Fitting a helical minibinder to a winged helix-turn-helix domain

A protein surface rich in arginine poses an awkward chemical problem. Its charges invite salt bridges, but water competes for every polar group, so a partner must place its side chains precisely and use whatever nonpolar surface lies between them. This site, on a winged helix-turn-helix domain-containing protein from Dokdonella, was such a surface, and the binder was a 76-residue minibinder. All structures and binding outcomes here were predicted from modeled complexes, and none was measured.

Target sequence: MRSPITYLFDDFRLDRSARELRRDGVPVTVPTRVFDCLLYLIENRERAVGRDELVAALWGRVDVSDAQLGQIVLRARRAIGDDGNDQRYIRTMPKFGYRWLA

Starting binder sequence: QPAFTELDREEFESNKRDLKFLKQEAKALEKALENVSPDDKERRKKIKAQLKRVRDEIKLYKIVLAEYRKAMRASQ

Predicted complex (target, then binder):
């Protein structure tokens, strides 16, 4: 039932219990909602996550602008060095949502 | 008030800090472009592309901050 405590991808370590992101052992400061975005996408990496689903997971409500959701995803991408053009880890699924690829 | 939570306030403050960093990044790229030969078209093109991405991010941050400010006013 419980997810693994730590997720590893490239030189990153995301610790679910400590709510901490590290790169090469060095903490990467991320705001709460940005961390939750990374965690949610990683924990649902087997499928694409729809926009309304992600909004509900991150805000607990559905009345969130496209700008706010897009900006959280942008900040999540920057936190892990995921250039928006290449989308190596977080892929935009047009007209649907987002997917974790790593 | 459900319109503006403690987490929304954290997001507002962190957005302001990120915007400050993004503006500094844009200035650094502008300065880097000044130091590249006008004849080095490939290097200038790469820096200009980076600058465009950062400027687009700045625009998005400003939109989001404006939305937070509206929500803050509505919750007073």
């Amino acid at each position: 039932m419980r997810s693994p405590i730590t997720y590893l991808f490239d030189d990153f370590r995301l610790d679910r219990s400590a709510r901490e992101l590290r790169r090469d052992g060095v903490p990467v400061t991320v705001p709460t909602r940005v961390f939750d975005c990374l965690l949610y996408l990683i924990e649902n990496r087997e499928r694409a996550v729809g926009r309304d689903e992600l909004v509900a997971a991150l805000w607990g409500r559905v009345d969130v602008s496209d700008a706010q959701l897009g900006q959280i995803v942008l900040r999540a991408r920057r936190a892990i060095g995921d250039d928006g053009n290449d989308q190596r880890y977080i892929r935009t699924m047009p007209k649907f949502g987002y997917r974790w690829l790593a | 008030q459900p319109a503006f939570t403690e987490l929304d306030r954290e997001e507002f403050e962190s957005n302001k800090r990120d915007l400050k960093f993004l503006k500094q990044e844009a200035k650094a790229l502008e300065k880097a472009l000044e130091n590249v030969s006008p004849d080095d078209k490939e290097r200038r093109k790469k820096i200009k592309a980076q600058l465009k991405r950062v400027r687009d991010e700045i625009k998005l941050y400003k939109i989001v901050l404006a939305e937070y400010r509206k929500a803050m006013r509505a919750s007073q």

The binder's first helix carried D8, E11, D18 and E25, which paired with the target's R33, R61, R75 and R78. Its second helix laid L60, Y61 and V64 against a target helix around A67 and Q71. Each mutant was built from, and compared with, the best design so far, called the baseline.

The first mutant combined L to A at position 7, E to R at position 11 and F to R at position 21, and was predicted to bind far worse than the baseline. No reliable bound arrangement emerged. Binder L7 had rested on target T32 and R33, and E11 had paired with target R75, while F21 had no consistent contact. Adding positive charge near arginines was a plausible cause, but the three mutations could not be separated.

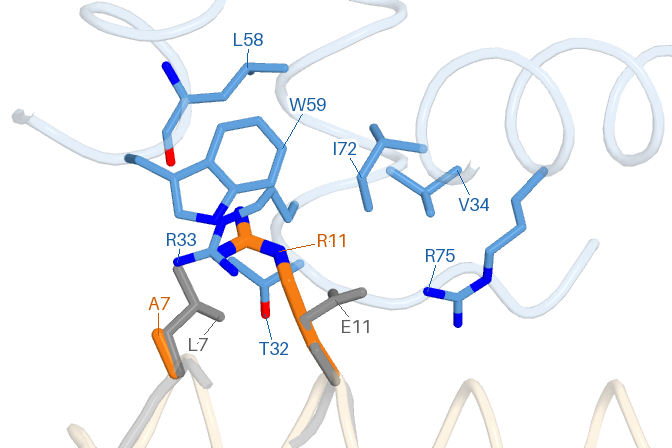
E to R at position 11 and L to A at position 7, laid onto the earlier pose near target T32, R33 and R75, with old side chains gray, new ones orange and target residues blue. Each close-up shows one of several predicted models, with close polar atoms joined by dashes; the discussion ignores those that don't recur across predictions.

With N to A at position 15, the modeled association seemed to hold. The asparagine's hydrogen bond to target Q71 disappeared, and alanine only grazed Q71 and R75. Elsewhere, binder D8 lost its salt bridge to target R61, while E10, Y61 and Y68 gained packing. The hydrogen bond appeared dispensable, and the baseline stayed.

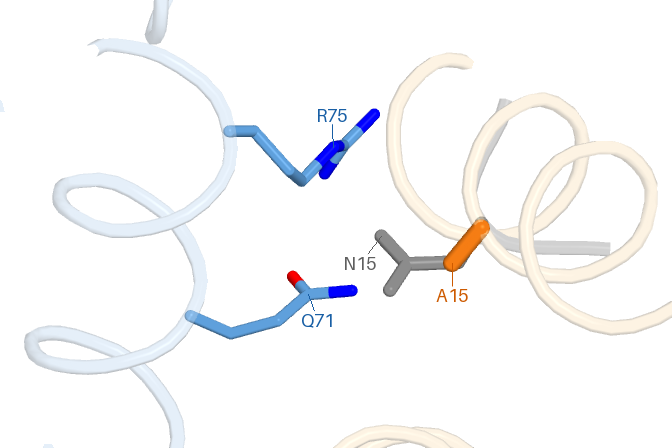
N to A at position 15, beside target Q71 and R75.

For L to F at position 7, N to G at position 15 and Y to N at position 61, predicted affinity was severely compromised. Phenylalanine kept contact with target T32 but not R33. Glycine and asparagine hardly reached the target, and binder S14 lost its hydrogen bond to R75. Removing the tyrosine ring from target Q71 and R75 may have been costly, as may placing flexible glycine in a helix, but neither was tested alone.

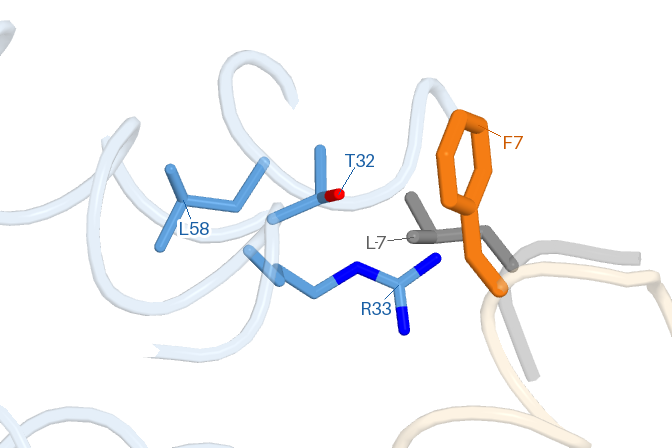
L to F at position 7, with target T32, R33 and L58.

V to A at position 64 was evaluated next, and the computed call was strongly unfavorable. Valine had nestled against target A67, Q68 and Q71, whereas alanine only brushed A67 and Q71. New packing by binder Y61 and I63 did not compensate. This single mutation suggested that valine's branched carbons filled an important space against the target helix.

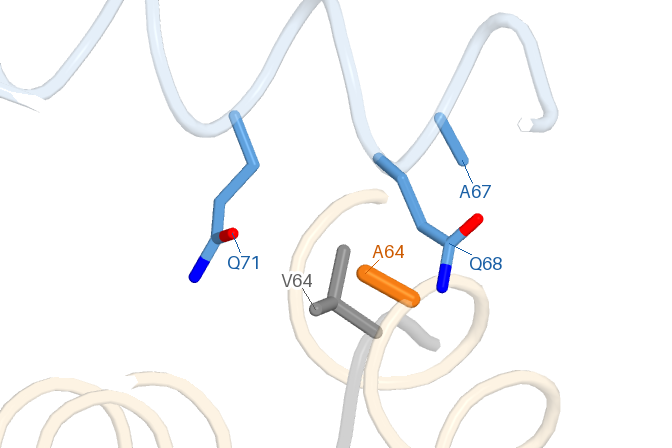
V to A at position 64, facing target A67, Q68 and Q71.

Modeling suggested that, upon E to D at position 11, the binder gained affinity. Glutamate had lain against target R33 while forming a salt bridge with R75. Aspartate, one carbon shorter, paired with R33 instead, and neighboring binder E10 gained packing on target P31 and T32. The shorter acid probably let this part of the helix sit more snugly while keeping a favorable charge. This mutant became the baseline.

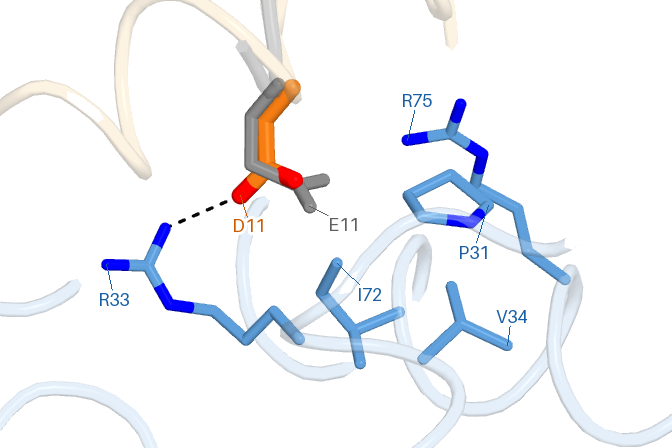
E to D at position 11, with target P31, R33 and R75.

Against the new baseline, R to Y at position 53 was predicted to be about equivalent. Arginine had only skimmed target D83, and tyrosine only skimmed G84. Neither engaged this target loop firmly, which fitted the lack of change, and the mutation was not kept.

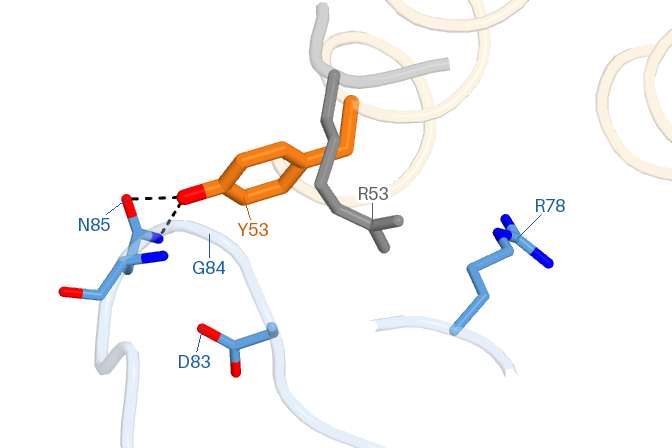
R to Y at position 53, near target R78, D83, G84 and N85.

With E to T at position 10, S to F at position 14 and N to W at position 15, the modeled association seemed to deteriorate. The rings found plenty to touch: phenylalanine met target T29, V30 and P31, and tryptophan lay against P31, Q71, I72 and R75, hydrogen bonding to Q71. However, threonine lost the glutamate's grip on P31 and T32, and target R75 lost both its hydrogen bond from S14 and its packing with Y61. The added surface apparently could not replace these interactions.

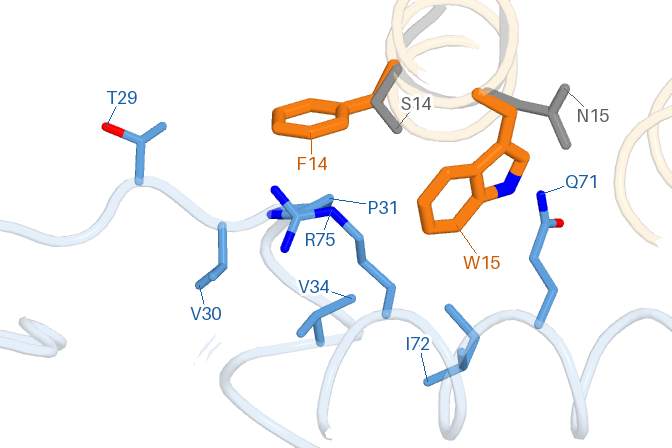
N to W at position 15 and S to F at position 14, with target T29, V30, P31, Q71, I72 and R75.

Predicted affinity was also compromised by E to V at position 10 alone. Glutamate had packed against target P31 and T32 and hydrogen bonded to both the backbone and side chain of T32. Valine, short and nonpolar, made no lasting contact. The position therefore seemed to need both reach and a hydrogen bond acceptor.

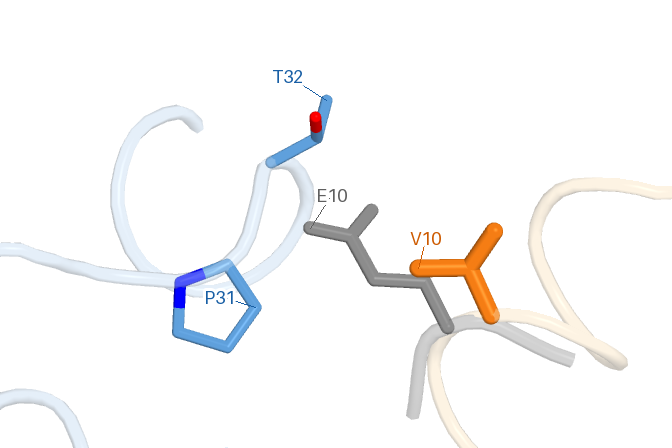
E to V at position 10, beside target P31 and T32.

A mutant carrying E to M at position 10, S to A at position 14 and E to M at position 67 received a strongly unfavorable prediction. The binder adopted a different pose, in which M10 and A14 had no stable contacts and M67 lay on target G70 and Q71. The original hydrogen bonds to target T32, R75 and S65 were all gone. They may together have fixed the binder's orientation, although their separate contributions were unresolved.

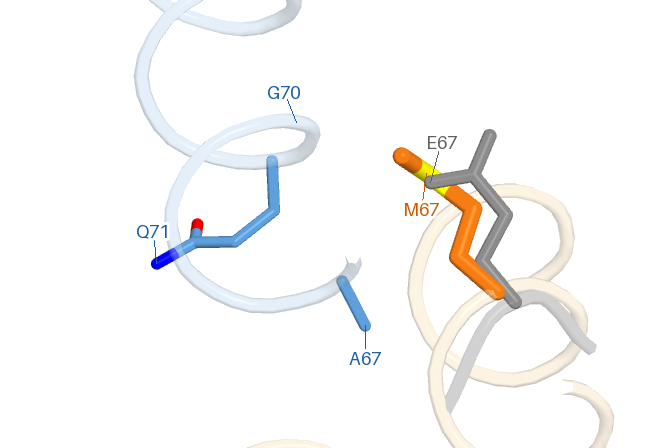
E to M at position 67, with the old binder laid onto the new pose near target A67, G70 and Q71.

Modeling suggested that, upon N to K at position 15, the binder lost much of its affinity. In this baseline the asparagine only grazed target Q71 and R75, so there was little contact to lose. Yet the binder moved to another pose, with lysine against target T29. Since alanine had been tolerated, the likely trouble was a long, positive side chain introduced near R75.

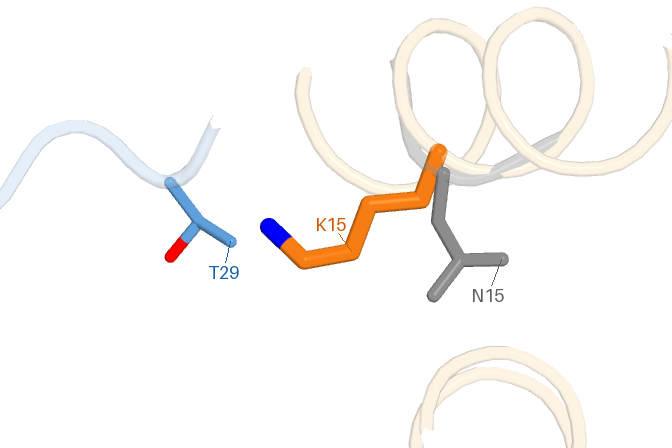
N to K at position 15, with the old binder laid onto the new pose beside target T29.

E to R at position 57 was computed to be roughly equivalent to the baseline. Glutamate had packed on target L74 and formed a salt bridge with R78. Arginine kept the L74 contact and brought a like charge near R78, but it also reached target D83, making a salt bridge and a hydrogen bond to its backbone. The gains and losses plausibly canceled, and the baseline stayed.

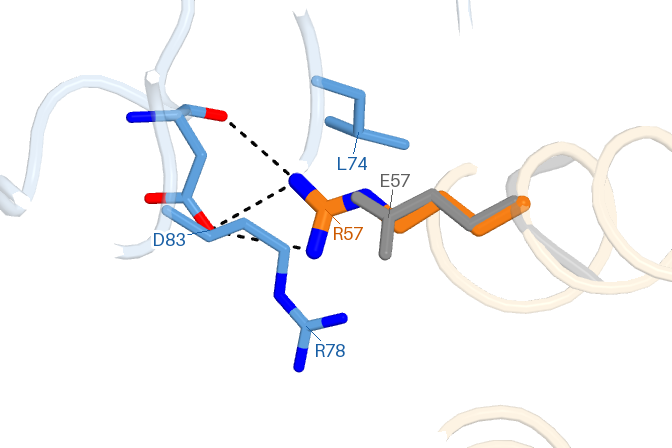
E to R at position 57, among target L74, R78 and D83.

With D to W at position 11, S to E at position 14 and E to Y at position 57, the predicted association seemed to deteriorate sharply. The model settled on no dependable pose, so new contacts could not be read. The replaced residues had made salt bridges to target R33 and R78 and a hydrogen bond to R75. Bulky tryptophan in place of a small acid was a reasonable suspect, though only one of three.

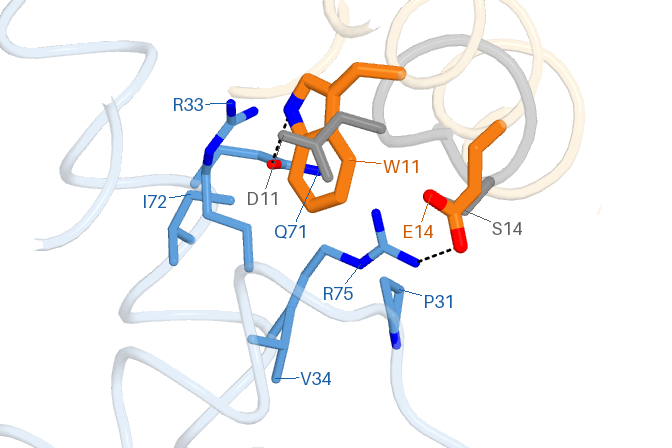
D to W at position 11 and S to E at position 14, with target P31, R33, Q71 and R75.

Predicted affinity was essentially unaltered by N to D at position 15. Aspartate formed a hydrogen bond with target Q71, where asparagine had made only glancing contact, while binder E25 lost its salt bridge to target R78. The mutation was not kept. The contrast with lysine suggested that this position accepted a small neutral or acidic residue without gaining from either.

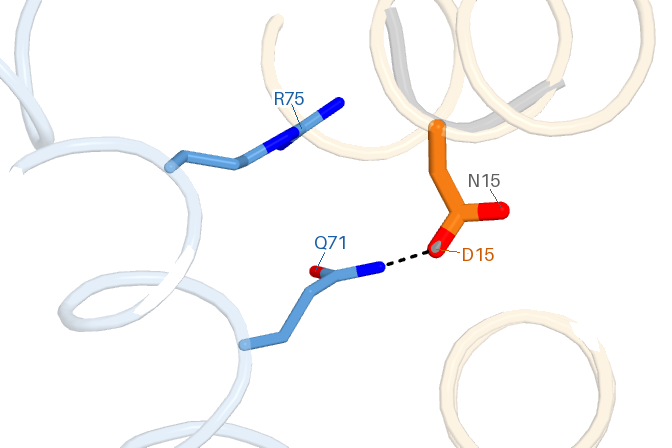
N to D at position 15, next to target Q71 and R75.

L to V at position 7 was evaluated, and the computed call was neutral. Valine rested on target T32 and R33 just as leucine had, so a somewhat smaller aliphatic group seemed sufficient. The baseline kept its leucine.

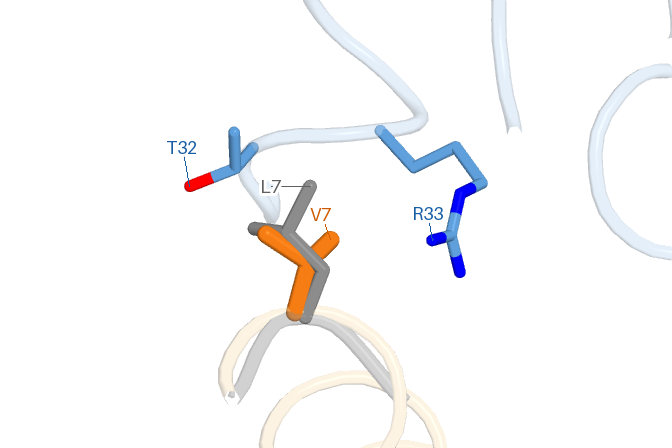
L to V at position 7, against target T32 and R33.

Modeling suggested that, upon E to L at position 67, the binder lost a great deal of affinity. Leucine could not make the glutamate's hydrogen bond to target S65 and scarcely reached A67. The pose shifted, and at the far end of the interface binder L7, D8 and E10 lost interactions with target R33, R61 and T32, respectively. The glutamate thus appeared to help hold the whole binder in register.

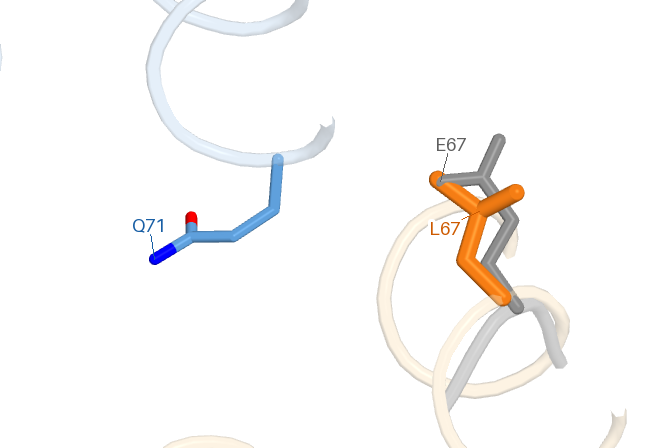
E to L at position 67, with the old binder laid onto the new pose near target Q71.

The combination of R to Y at position 53, E to A at position 57 and I to K at position 63 was predicted to bind better than the baseline. Tyrosine now packed against target L74, D83 and G84, while alanine gave up the R78 salt bridge and retained only a light touch on L74. Lysine lay against target A67, which isoleucine had hardly reached, and the backbone of binder D11 gained a hydrogen bond to target R75. Because the tyrosine had been neutral alone, trimming position 57 may have made room for its ring, but the lysine could also have contributed. All three mutations were kept.

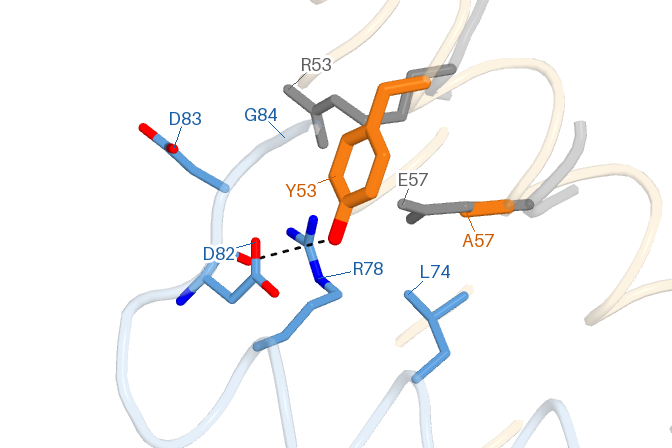
R to Y at position 53 and E to A at position 57, with target L74, R78, D83 and G84.

That mutant was the best design overall, with a confidently modeled interface and far better predicted binding than the start. It carried E to D at position 11, R to Y at position 53, E to A at position 57 and I to K at position 63.

Final binder sequence: QPAFTELDREDFESNKRDLKFLKQEAKALEKALENVSPDDKERRKKIKAQLKYVRDAIKLYKKVLAEYRKAMRASQ

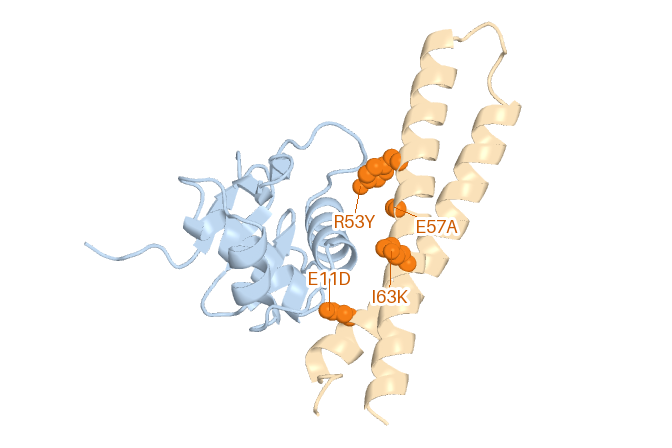
The final complex, with the target pale blue, the binder pale orange and side chains that differ from the start as orange spheres.

For this target, the predictions favored precisely placed polar groups around a compact packing surface. On the binder's first helix, they favored glutamate at position 10 for target T32, the shorter aspartate at 11 for R33, and leucine or valine at 7. Binder D8, S14, D18 and E25 also met the target's arginines, though none was tested alone. On the second helix, they favored valine at 64 against target A67, Q68 and Q71, supported by L60 and Y61, and glutamate at 67 for S65. Binder Y53, A57 and K63 were favored as a set, with the ring against target L74 and the D83 loop. The predictions argued against shrinking position 64, putting lysine at 15, or replacing the glutamates at 10 and 67 with nonpolar residues, and every mutant that added positive charge or aromatic bulk to the first helix fared worse.